# Questions about a minibinder for a DUF4189 protein

The surface this binder covers is a stretch of strands and adjoining loops on a DUF4189 domain-containing protein from Hyphomicrobiales. It offers methionines and aromatic rings for packing, along with acidic side chains and exposed backbone for hydrogen bonding. The 84-residue minibinder meets it mainly with its second helix and a long C-terminal loop.

Target sequence: MRHLAVALPLLWLADATAPAVKPRILAGPEIIAAFEGKTVAGAYADGLAVKETYAVGGAITYWDPRGEDTGNWSVMNNLFCTFYSSMAGGCFRVVQVSANCFDYYAMTTSPEEALNPTGKSAYTARASVQGMASTCPDELQA

Starting binder: MVDTSGYSDEQKRAVFRSLMRRLKERIAAGRIDDEMSALFQHAFQLLIVLDLDPDLLAQQREVRRLAVEKFPDRPRSGFSAALR

Computed backbone of the complex, before any changes:
């Protein structure tokens, strides 16, 4: 019902319903397509802000309120892995929860749990790609 | 990163344990560098190919605990990104 208040463009609303966005686990090629050359911004599950840039060629820059870090990203066995100069990172299962919203789950999280989490904050971090409007549920709240 | 694709699972576990020992030594010495990052990366690759063996996961979590204890003021990039 997002269209009756916007009268002029409604004439083309026949079958304008987009498919419902269902959470889905990204395979390795899909992770690369979503993240390579992009900056993501969001928060850890506890609310700490985070930003990461995934350069073409595998370099990563990281920021949170305590400072910055650098390292490398890669895709291994359909997992998104980040490793930093200052310390080890890890590997993540990436769930696309909406058009521009991605949840990172530690690789020890089963696919079933990642798709059907038992709590609101079961992910490690939630982020969206900069340069596009975020569609993360917590940012769509009126 | 050392190619272990021809190793048996037992040999891969031995390499993993060696990586954990080397990481603990570097943490205890207060060393943070690109070699430390490479050791962690190799260890995670072995965890993946060994199907997240619970004993190896426990060893990696202990190394992470030691790192957090040694470097409590670092950005979370090194300590919490992969493990809650």
């Amino acid at each position: 019902m997002r269209h009756l208040a916007v009268a002029l463009p409604l004439l083309w609303l026949a079958d304008a319903t987009a498919p419902a966005v269902k959470p889905r686990i990204l395979a390795g090629p899909e992770i690369i397509a979503a993240f390579e050359g992009k900056t993501v911004a969001g928060a850890y599950a506890d609310g700490l802000a985070v930003k990461e840039t995934y350069a073409v060629g595998g370099a990563i820059t990281y920021w949170d309120p305590r400072g910055e870090d650098t390292g490398n990203w890669s895709v291994m066995n359909n997992l998104f892995c980040t490793f930093y100069s200052s310390m080890a990172g890890g590997c993540f299962r990436v769930v696309q929860v909406s058009a521009n919203c991605f949840d990172y789950y530690a690789m020890t999280t089963s696919p079933e749990e990642a798709l059907n989490p038992t709590g609101k904050s079961a992910y490690t971090a939630r982020a969206s790609v900069q340069g596009m409007a975020s569609t993360c549920p917590d940012e769509l709240q009126a | 990163m050392v190619d272990t694709s021809g190793y048996s699972d037992e040999q891969k576990r031995a390499v993993f344990r060696s990586l954990m020992r080397r990481l603990k030594e570097r943490i205890a010495a207060g060393r943070i560098d690109d070699e430390m990052s490479a050791l962690f990366q190799h260890a995670f690759q072995l965890l993946i190919v060994l199907d997240l063996d619970p004993d190896l996961l426990a060893q990696q979590r202990e190394v992470r605990r030691l790192a957090v204890e040694k470097f409590p003021d670092r950005p979370r990039s090194g300590f919490s990104a992969a493990l809650r």

Every structure and binding outcome here is computed, not measured. All edits are to the binder, and each trial is compared with the working design, the best one so far.

## Trial 1

Is p.Ile48Val + p.Leu52Ile + p.Ser77Gln better, worse or the same for binding the target?

Prediction: About the same. Binder position 48 loses target Met107, position 52 loses target Thr108, and position 77 gives up target Tyr84 and its hydrogen bond to Asp69. New contacts, including a backbone hydrogen bond from binder Gly78 to target Tyr44, may compensate. The edits are not kept.

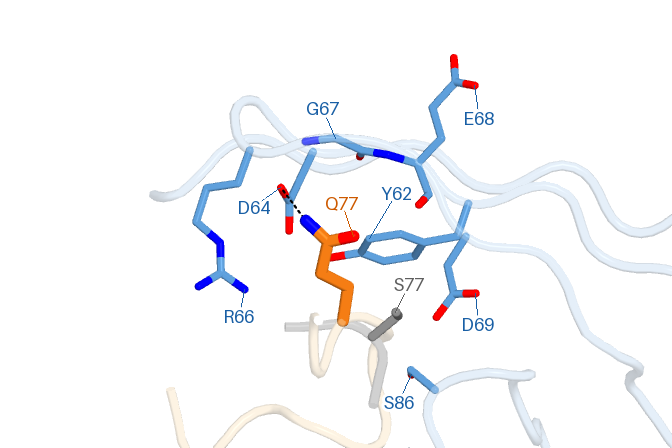
The p.Ser77Gln edit, with the old side chain gray, the new one orange, and target residues including Tyr62 and Asp69 blue. Throughout, dashed lines are the polar contacts of just the one model drawn; only those that persist from model to model count as bonds in the text.

## Trial 2

For p.Leu47Trp + p.Phe79Asn, in which direction does binding move, if any?

Prediction: Sharply downward. Binder Leu47 rests on target Met107 beforehand, while binder Phe79 only grazes target Ala88. The variant cannot be placed reliably on the target, so its contacts cannot show whether the bulky tryptophan or the polar asparagine is responsible. Both are dropped.

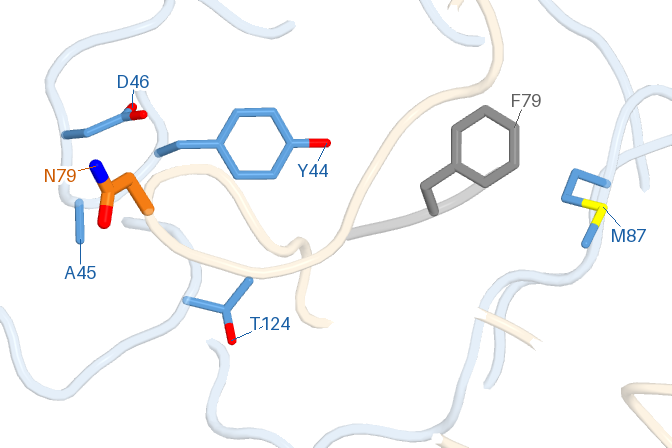
The p.Phe79Asn edit, with the variant laid onto the earlier pose, near target Tyr44, Asp46 and Thr124.

## Trial 3

Would you expect p.Leu52Gly + p.Asp73Glu + p.Arg76Phe to loosen the binder's hold?

Prediction: Yes, it loosens. In the working design, binder Arg76 forms a salt bridge with target Asp46, and binder Leu52 lies against target Met107 and Thr108. Phenylalanine has no charge and glycine no side chain, which could explain the loss, although the variant's pose is uncertain. The working design stays.

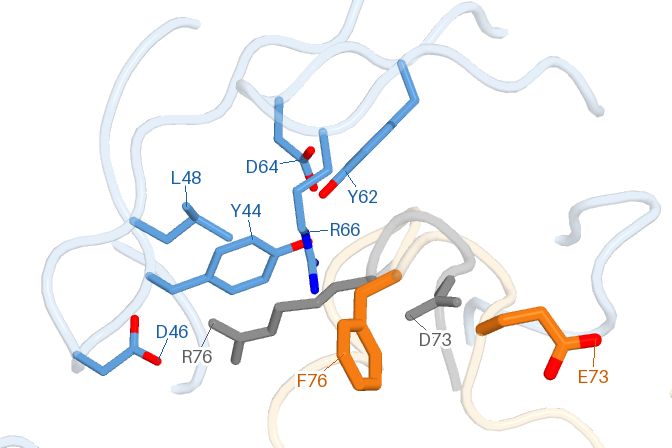
The p.Arg76Phe + p.Asp73Glu edits beside target Tyr44, Asp46 and Arg66.

## Trial 4

I only have budget for variants that improve binding. Does p.Phe44Tyr + p.Ser80Gly + p.Ala82Asp qualify?

Prediction: It qualifies; computed binding goes up. Binder Tyr44 covers target Phe83, Gly90, Cys91 and Met107, just as phenylalanine does. Binder position 80 still has no lasting contact, while Asp82 begins to brush the target around Gly90 and Cys91. The binder also gains backbone hydrogen bonds to target Arg66 and Tyr62. No single edit can be credited, and all three are carried forward.

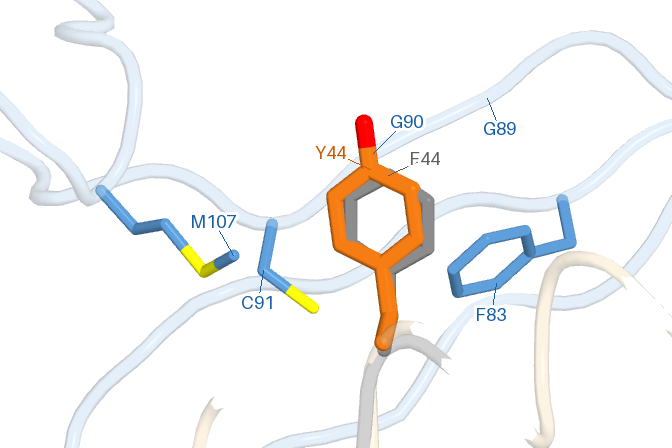
The p.Phe44Tyr edit against target Phe83, Gly90, Cys91 and Met107.

## Trial 5

True or false: p.Gln41Ile + p.Asp73Asn + p.Asp82Val would cost the binder some binding.

Prediction: True, binding is lost. Binder Ile41 still meets target Phe83, but binder positions 73 and 82 lose their light contacts. Hydrogen bonds to target Arg66 and Gly89 also disappear, suggesting a less well seated interface. The edits are discarded.

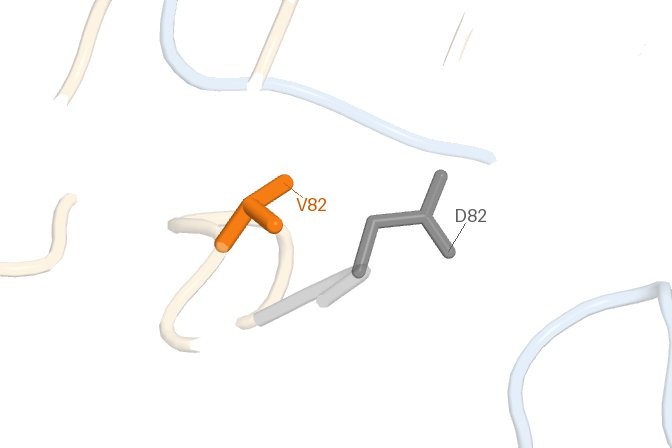
The p.Asp82Val edit, with the old binder laid onto the new pose and no target residue close enough to draw.

## Trial 6

Does p.Ile32Met represent an improvement in binding?

Prediction: No; binding is about level. Binder Met32 keeps the contact with target Ser86 and also reaches Met87, but the longer side chain brings no evident benefit. Isoleucine stays.

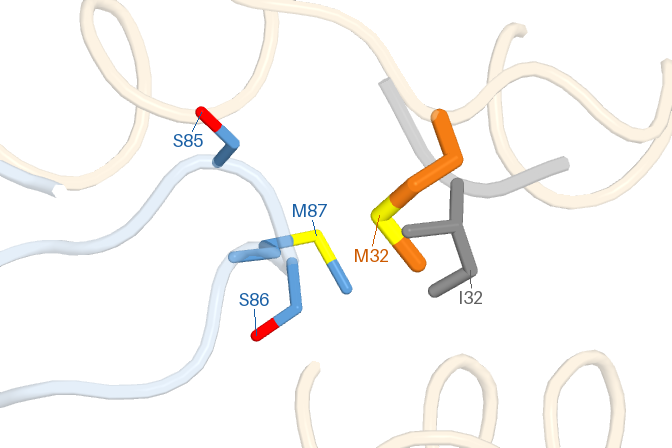
The p.Ile32Met edit beside target Ser85, Ser86 and Met87.

## Trial 7

Is p.Ile32Ala + p.Phe40Met better than the working design, worse or the same?

Prediction: Better. Binder position 40 moves its contact from target Met87 to Phe83. The small binder Ala32 only skims target Ser85 and Ser86, while binder Asp33 gains a backbone-to-backbone hydrogen bond with that Ser85. Less bulk may let this region settle differently, though this trial cannot separate the edits. Both join the working design.

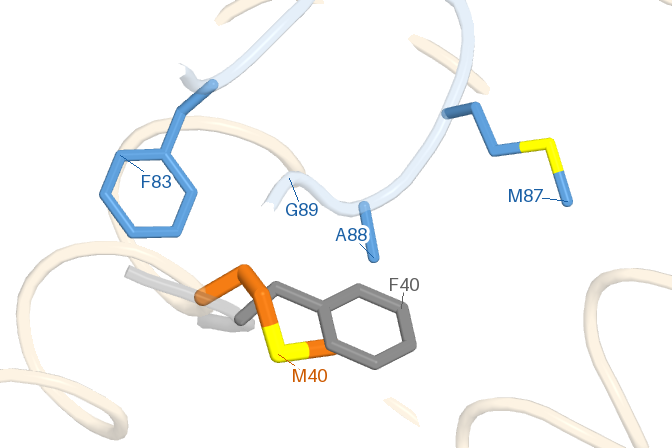
The p.Phe40Met edit near target Phe83, Met87 and Ala88.

## Trial 8

For p.Lys12Arg, what is the direction of any change in binding?

Prediction: No clear change. Binder position 12, on the first helix, has no stable target contact with either positive side chain. Contacts shift in the binder's C-terminal loop without apparent net effect, and lysine stays.

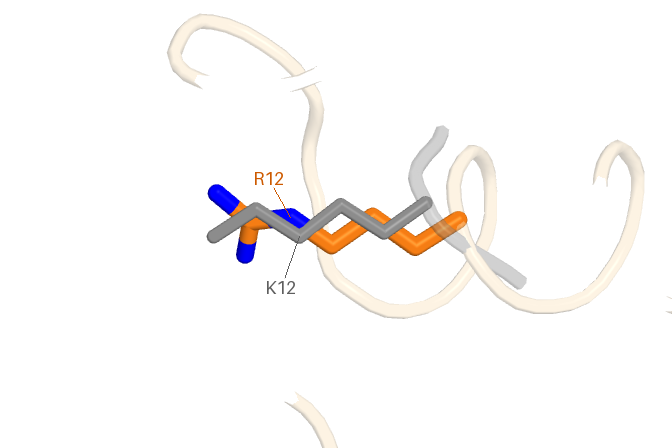
The p.Lys12Arg edit, with no target residue near enough to show.

## Trial 9

Would p.Leu52Pro + p.Pro75Arg + p.Arg76Ser loosen the hold on the target?

Prediction: Yes, greatly. Binder Pro52 leaves target Met107 and Thr108, and binder Ser76 keeps none of arginine's contacts, including the salt bridge to target Asp46. Binder position 75 trades packing against target Tyr62 and Gly67 for glancing contact around Met87, so an arginine one place earlier appears to be no substitute. None is kept.

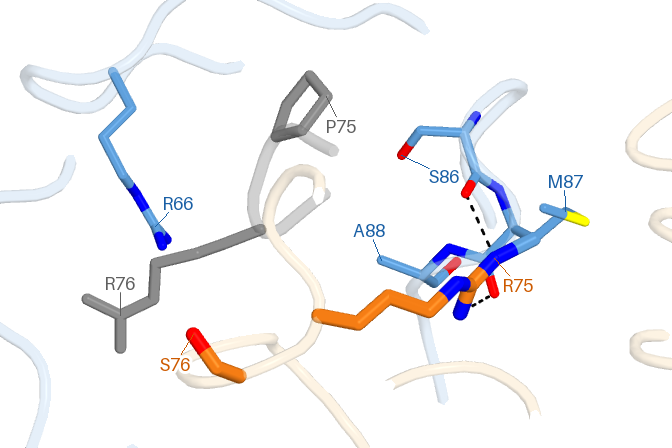
The p.Pro75Arg + p.Arg76Ser edits, with the old binder laid onto the new pose, near target Arg66, Ser86 and Met87.

## Trial 10

With a budget reserved for improved binding, does p.Ala32Ile qualify?

Prediction: It doesn't; computed binding is essentially flat. Restoring binder Ile32 firms up contact with target Ser85. This result points to binder Met40 as the likelier source of the gain in trial 7. Yet Met40 loses target Phe83 here at no cost, so that contact alone does not explain the gain. Alanine stays.

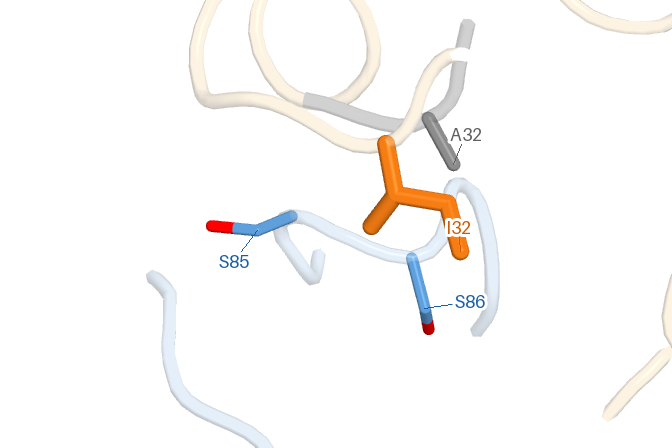
The p.Ala32Ile edit next to target Ser85 and Ser86.

## Trial 11

True or false: p.Met36Ser would cost some binding to the target.

Prediction: False; it gains binding. In the working design, Met36 on the second helix has no persistent target contact, whereas serine sits against target Met87. Binder Ala32 now reaches that methionine too, and binder Arg64 hydrogen bonds to its backbone. The shorter side chain plausibly makes room for this target loop. The edit is carried forward.

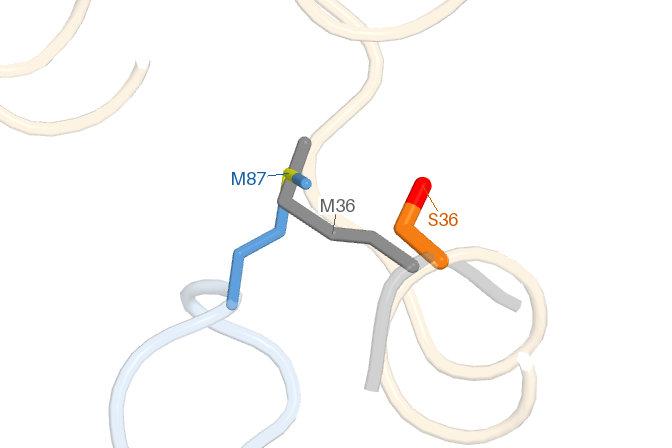
The p.Met36Ser edit beside target Met87.

## Trial 12

Is p.Tyr44Phe an improvement in binding?

Prediction: No; binding is neither clearly better nor worse. Either ring covers target Phe83, Gly90, Cys91 and Met107. Binder Arg64 and Asp82 lose hydrogen bonds without evident penalty. The hydroxyl seems dispensable, hinting that the gain in trial 4 owes more to the loop edits. Tyrosine stays.

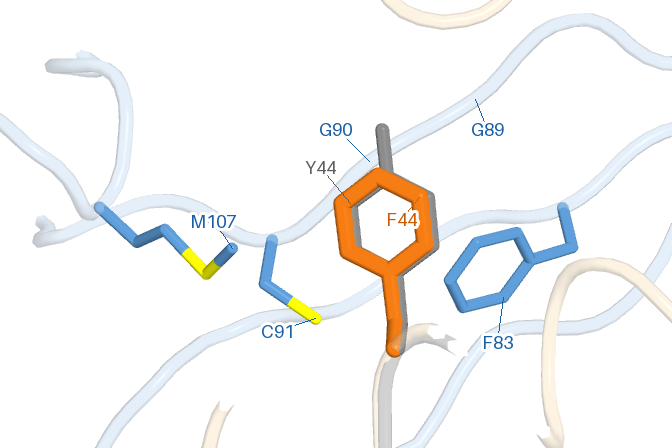
The p.Tyr44Phe edit against target Phe83, Cys91 and Met107.

## Trial 13

Can you tell me whether p.Asp34His + p.Asp82Phe + p.Arg84Lys binds better, worse or the same?

Prediction: Worse. Each replaced residue loses its hydrogen bonding: binder Asp34 to target Ser85, binder Asp82 to the backbone of target Cys91, and binder Arg84 to the backbone of target Ala122. The new phenylalanine finds no lasting packing in return. Any of these losses may contribute, and the edits are dropped.

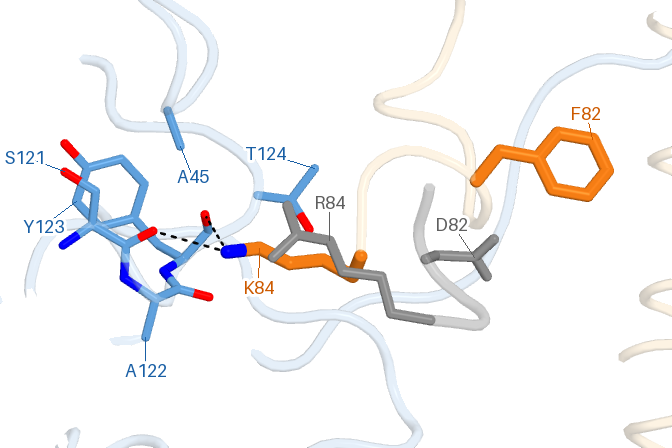
The p.Asp82Phe + p.Arg84Lys edits, with the old binder laid onto the new pose, near target Ala45, Ala122 and Tyr123.

## Trial 14

Which way, if any, does p.Arg31Lys move binding?

Prediction: Neither way appreciably. Both positive side chains merely graze target Met87 from a binder loop. Elsewhere, binder Gly78 switches its backbone hydrogen bond from target Tyr44 to Tyr84, among other shifts that seem to balance. Arginine stays.

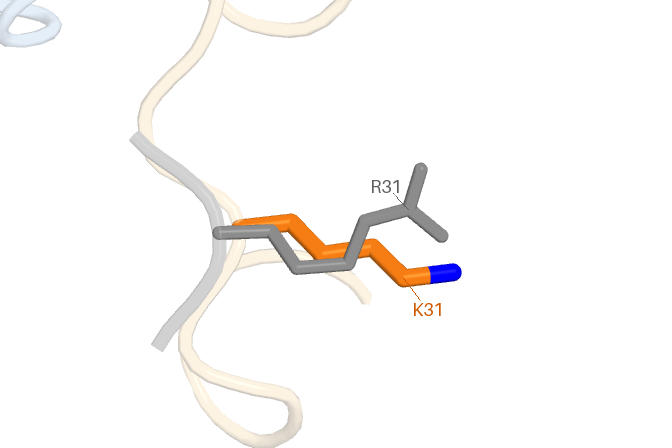
The p.Arg31Lys edit, with no target residue close enough to draw.

## Trial 15

Would you expect p.Gly78Asp + p.Phe79Met to loosen the hold?

Prediction: No, the hold is about unchanged. Binder Met79 settles against target Tyr44, Phe92, Tyr104, Thr124 and Ala125, where phenylalanine makes no sustained contact. The backbone hydrogen bond to target Tyr44 passes from binder position 78 to Arg76. The contacts do not explain why the added packing brings no gain. Neither edit is kept.

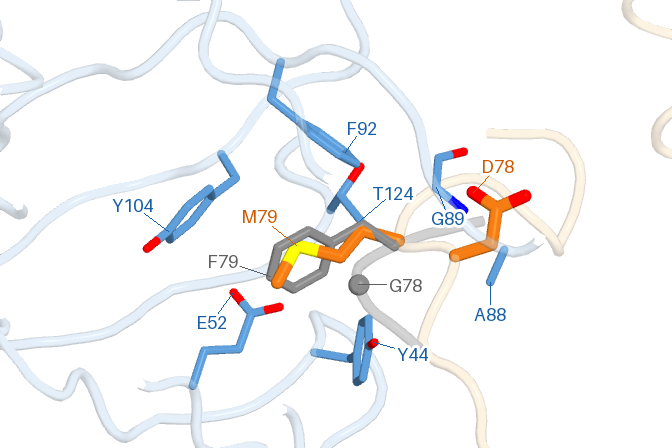
The p.Phe79Met + p.Gly78Asp edits among target Tyr44, Ala88, Phe92 and Tyr104.

## Trial 16

I can only pay for variants that bind better. Does p.Ile48Val + p.Arg64Met qualify?

Prediction: It doesn't; computed binding goes down. The shorter binder Val48 loses target Met76, Cys91 and Met107. On the binder's third helix, Met64 cannot supply arginine's hydrogen bonds to the backbone of target Met87 and Gly89. Valine is tolerated in trial 1, which casts suspicion on the arginine edit, although the surrounding sequence differs. Both are discarded.

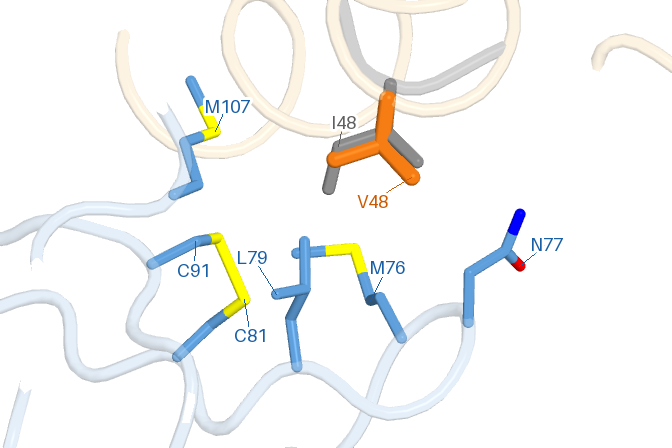
The p.Ile48Val edit facing target Met76, Leu79, Cys91 and Met107.

## Trial 17

True or false: p.Ile48Met + p.Leu57Tyr + p.Arg76Trp would cost the binder some binding.

Prediction: True, and the loss is large. Binder positions 48 and 57 keep their target partners. Binder Trp76, however, leaves arginine's site at target Tyr44, Asp46, Leu48 and Asp64 for the target loop around Met87. Losing that charged anchor is the likeliest cause, though it is not isolated. The working design stays.

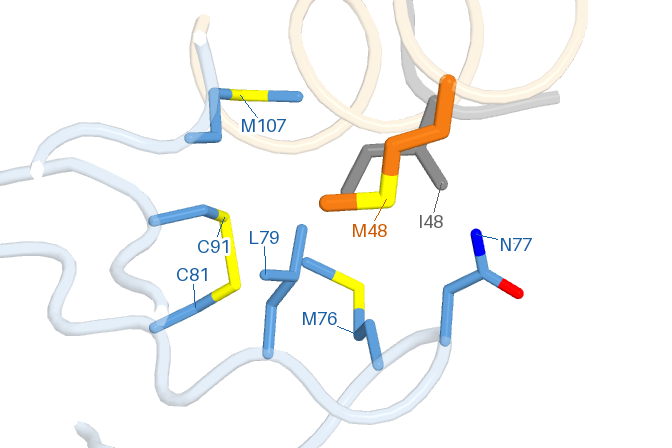
The p.Ile48Met edit facing target Met76, Asn77, Leu79 and Met107.

## Trial 18

Does p.Ala32Leu + p.Arg61Tyr improve binding to the target?

Prediction: No, it is a regression. Binder Leu32 touches target Ser86 and Met87 as alanine does, and binder position 61 loses only a faint contact with target Thr108. Binder Met40 and Ile48 lose packing, which suggests a shifted second helix, but the local contacts do not reveal which edit is responsible. Neither is kept.

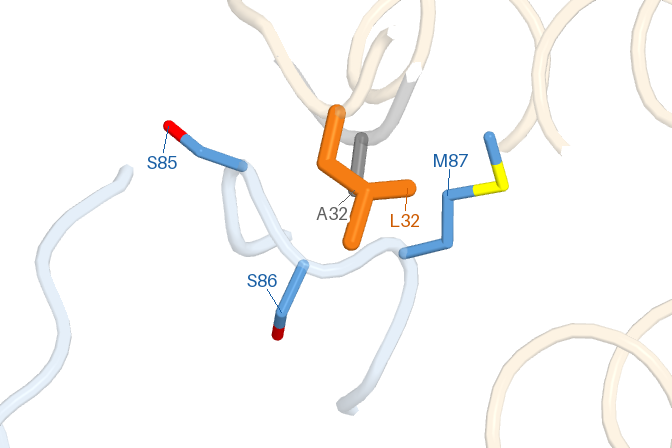
The p.Ala32Leu edit beside target Ser85, Ser86 and Met87.

## Trial 19

Is p.Ser36Gln + p.Phe79Tyr better, worse or the same for binding?

Prediction: Worse. Binder Tyr79 gains packing around target Phe92 and Tyr104 and a hydrogen bond to Glu52. Binder Gln36 keeps target Met87 and bonds to the backbone of Ser85. However, binder Ala32 loses its packing, and binder Ser37 its hydrogen bond to target Tyr84. A long side chain at binder position 36 may crowd this region, as methionine seems to. The edits are dropped.

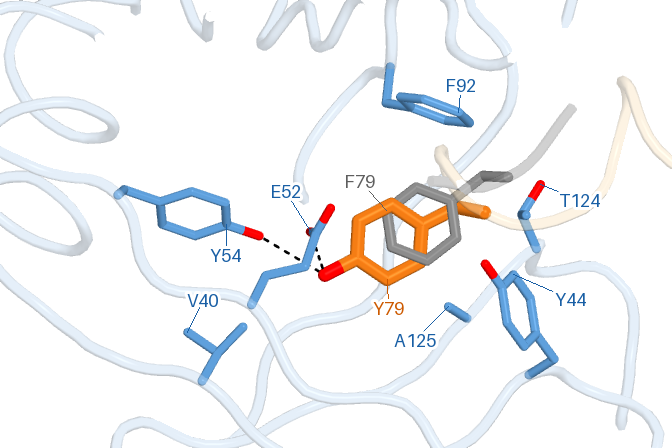
The p.Phe79Tyr edit among target Tyr44, Glu52, Phe92 and Thr124.

## Which design comes out best?

The working design from trial 11 is predicted to bind far better than the start, with a confidently modelled interface. It carries p.Ile32Ala + p.Met36Ser + p.Phe40Met + p.Phe44Tyr + p.Ser80Gly + p.Ala82Asp.

Final binder: MVDTSGYSDEQKRAVFRSLMRRLKERIAAGRADDESSALMQHAYQLLIVLDLDPDLLAQQREVRRLAVEKFPDRPRSGFGADLR

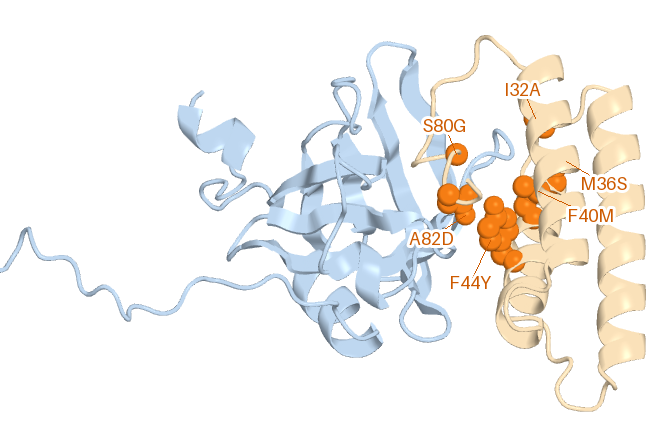
The final complex, with the target pale blue, the binder pale orange and side chains that differ from the start as orange spheres.

## What does this target want from a binder?

The predictions favor a largely hydrophobic helix face over target Met76, Leu79, Phe83, Cys91 and Met107. The binder supplies it with Met40, either phenylalanine or tyrosine at 44, Leu47 and Ile48, flanked by Leu52 and Leu57. Beside target Met87, they favor a small residue at binder position 36, where serine gives the only gain traced to a lone edit. Binder position 32 appears more permissive, accepting alanine, isoleucine or methionine in the single edits tried.

Around this core, the predictions favor polar anchors: binder Arg76 paired with target Asp46, and binder Arg64 and Asp82 facing exposed target backbone from Met87 to Cys91. Every variant that removes one of these fares worse, though always alongside other edits, and some individual hydrogen bonds come and go without cost.

They disfavor hydrophobic replacements for those anchors and long side chains at binder position 36. Glycine or proline at binder position 52, and tryptophan at 47 combined with asparagine at 79, also merit caution, with blame less certain. Extra contacts alone, as at binder positions 32 and 79, are not enough to improve predicted binding.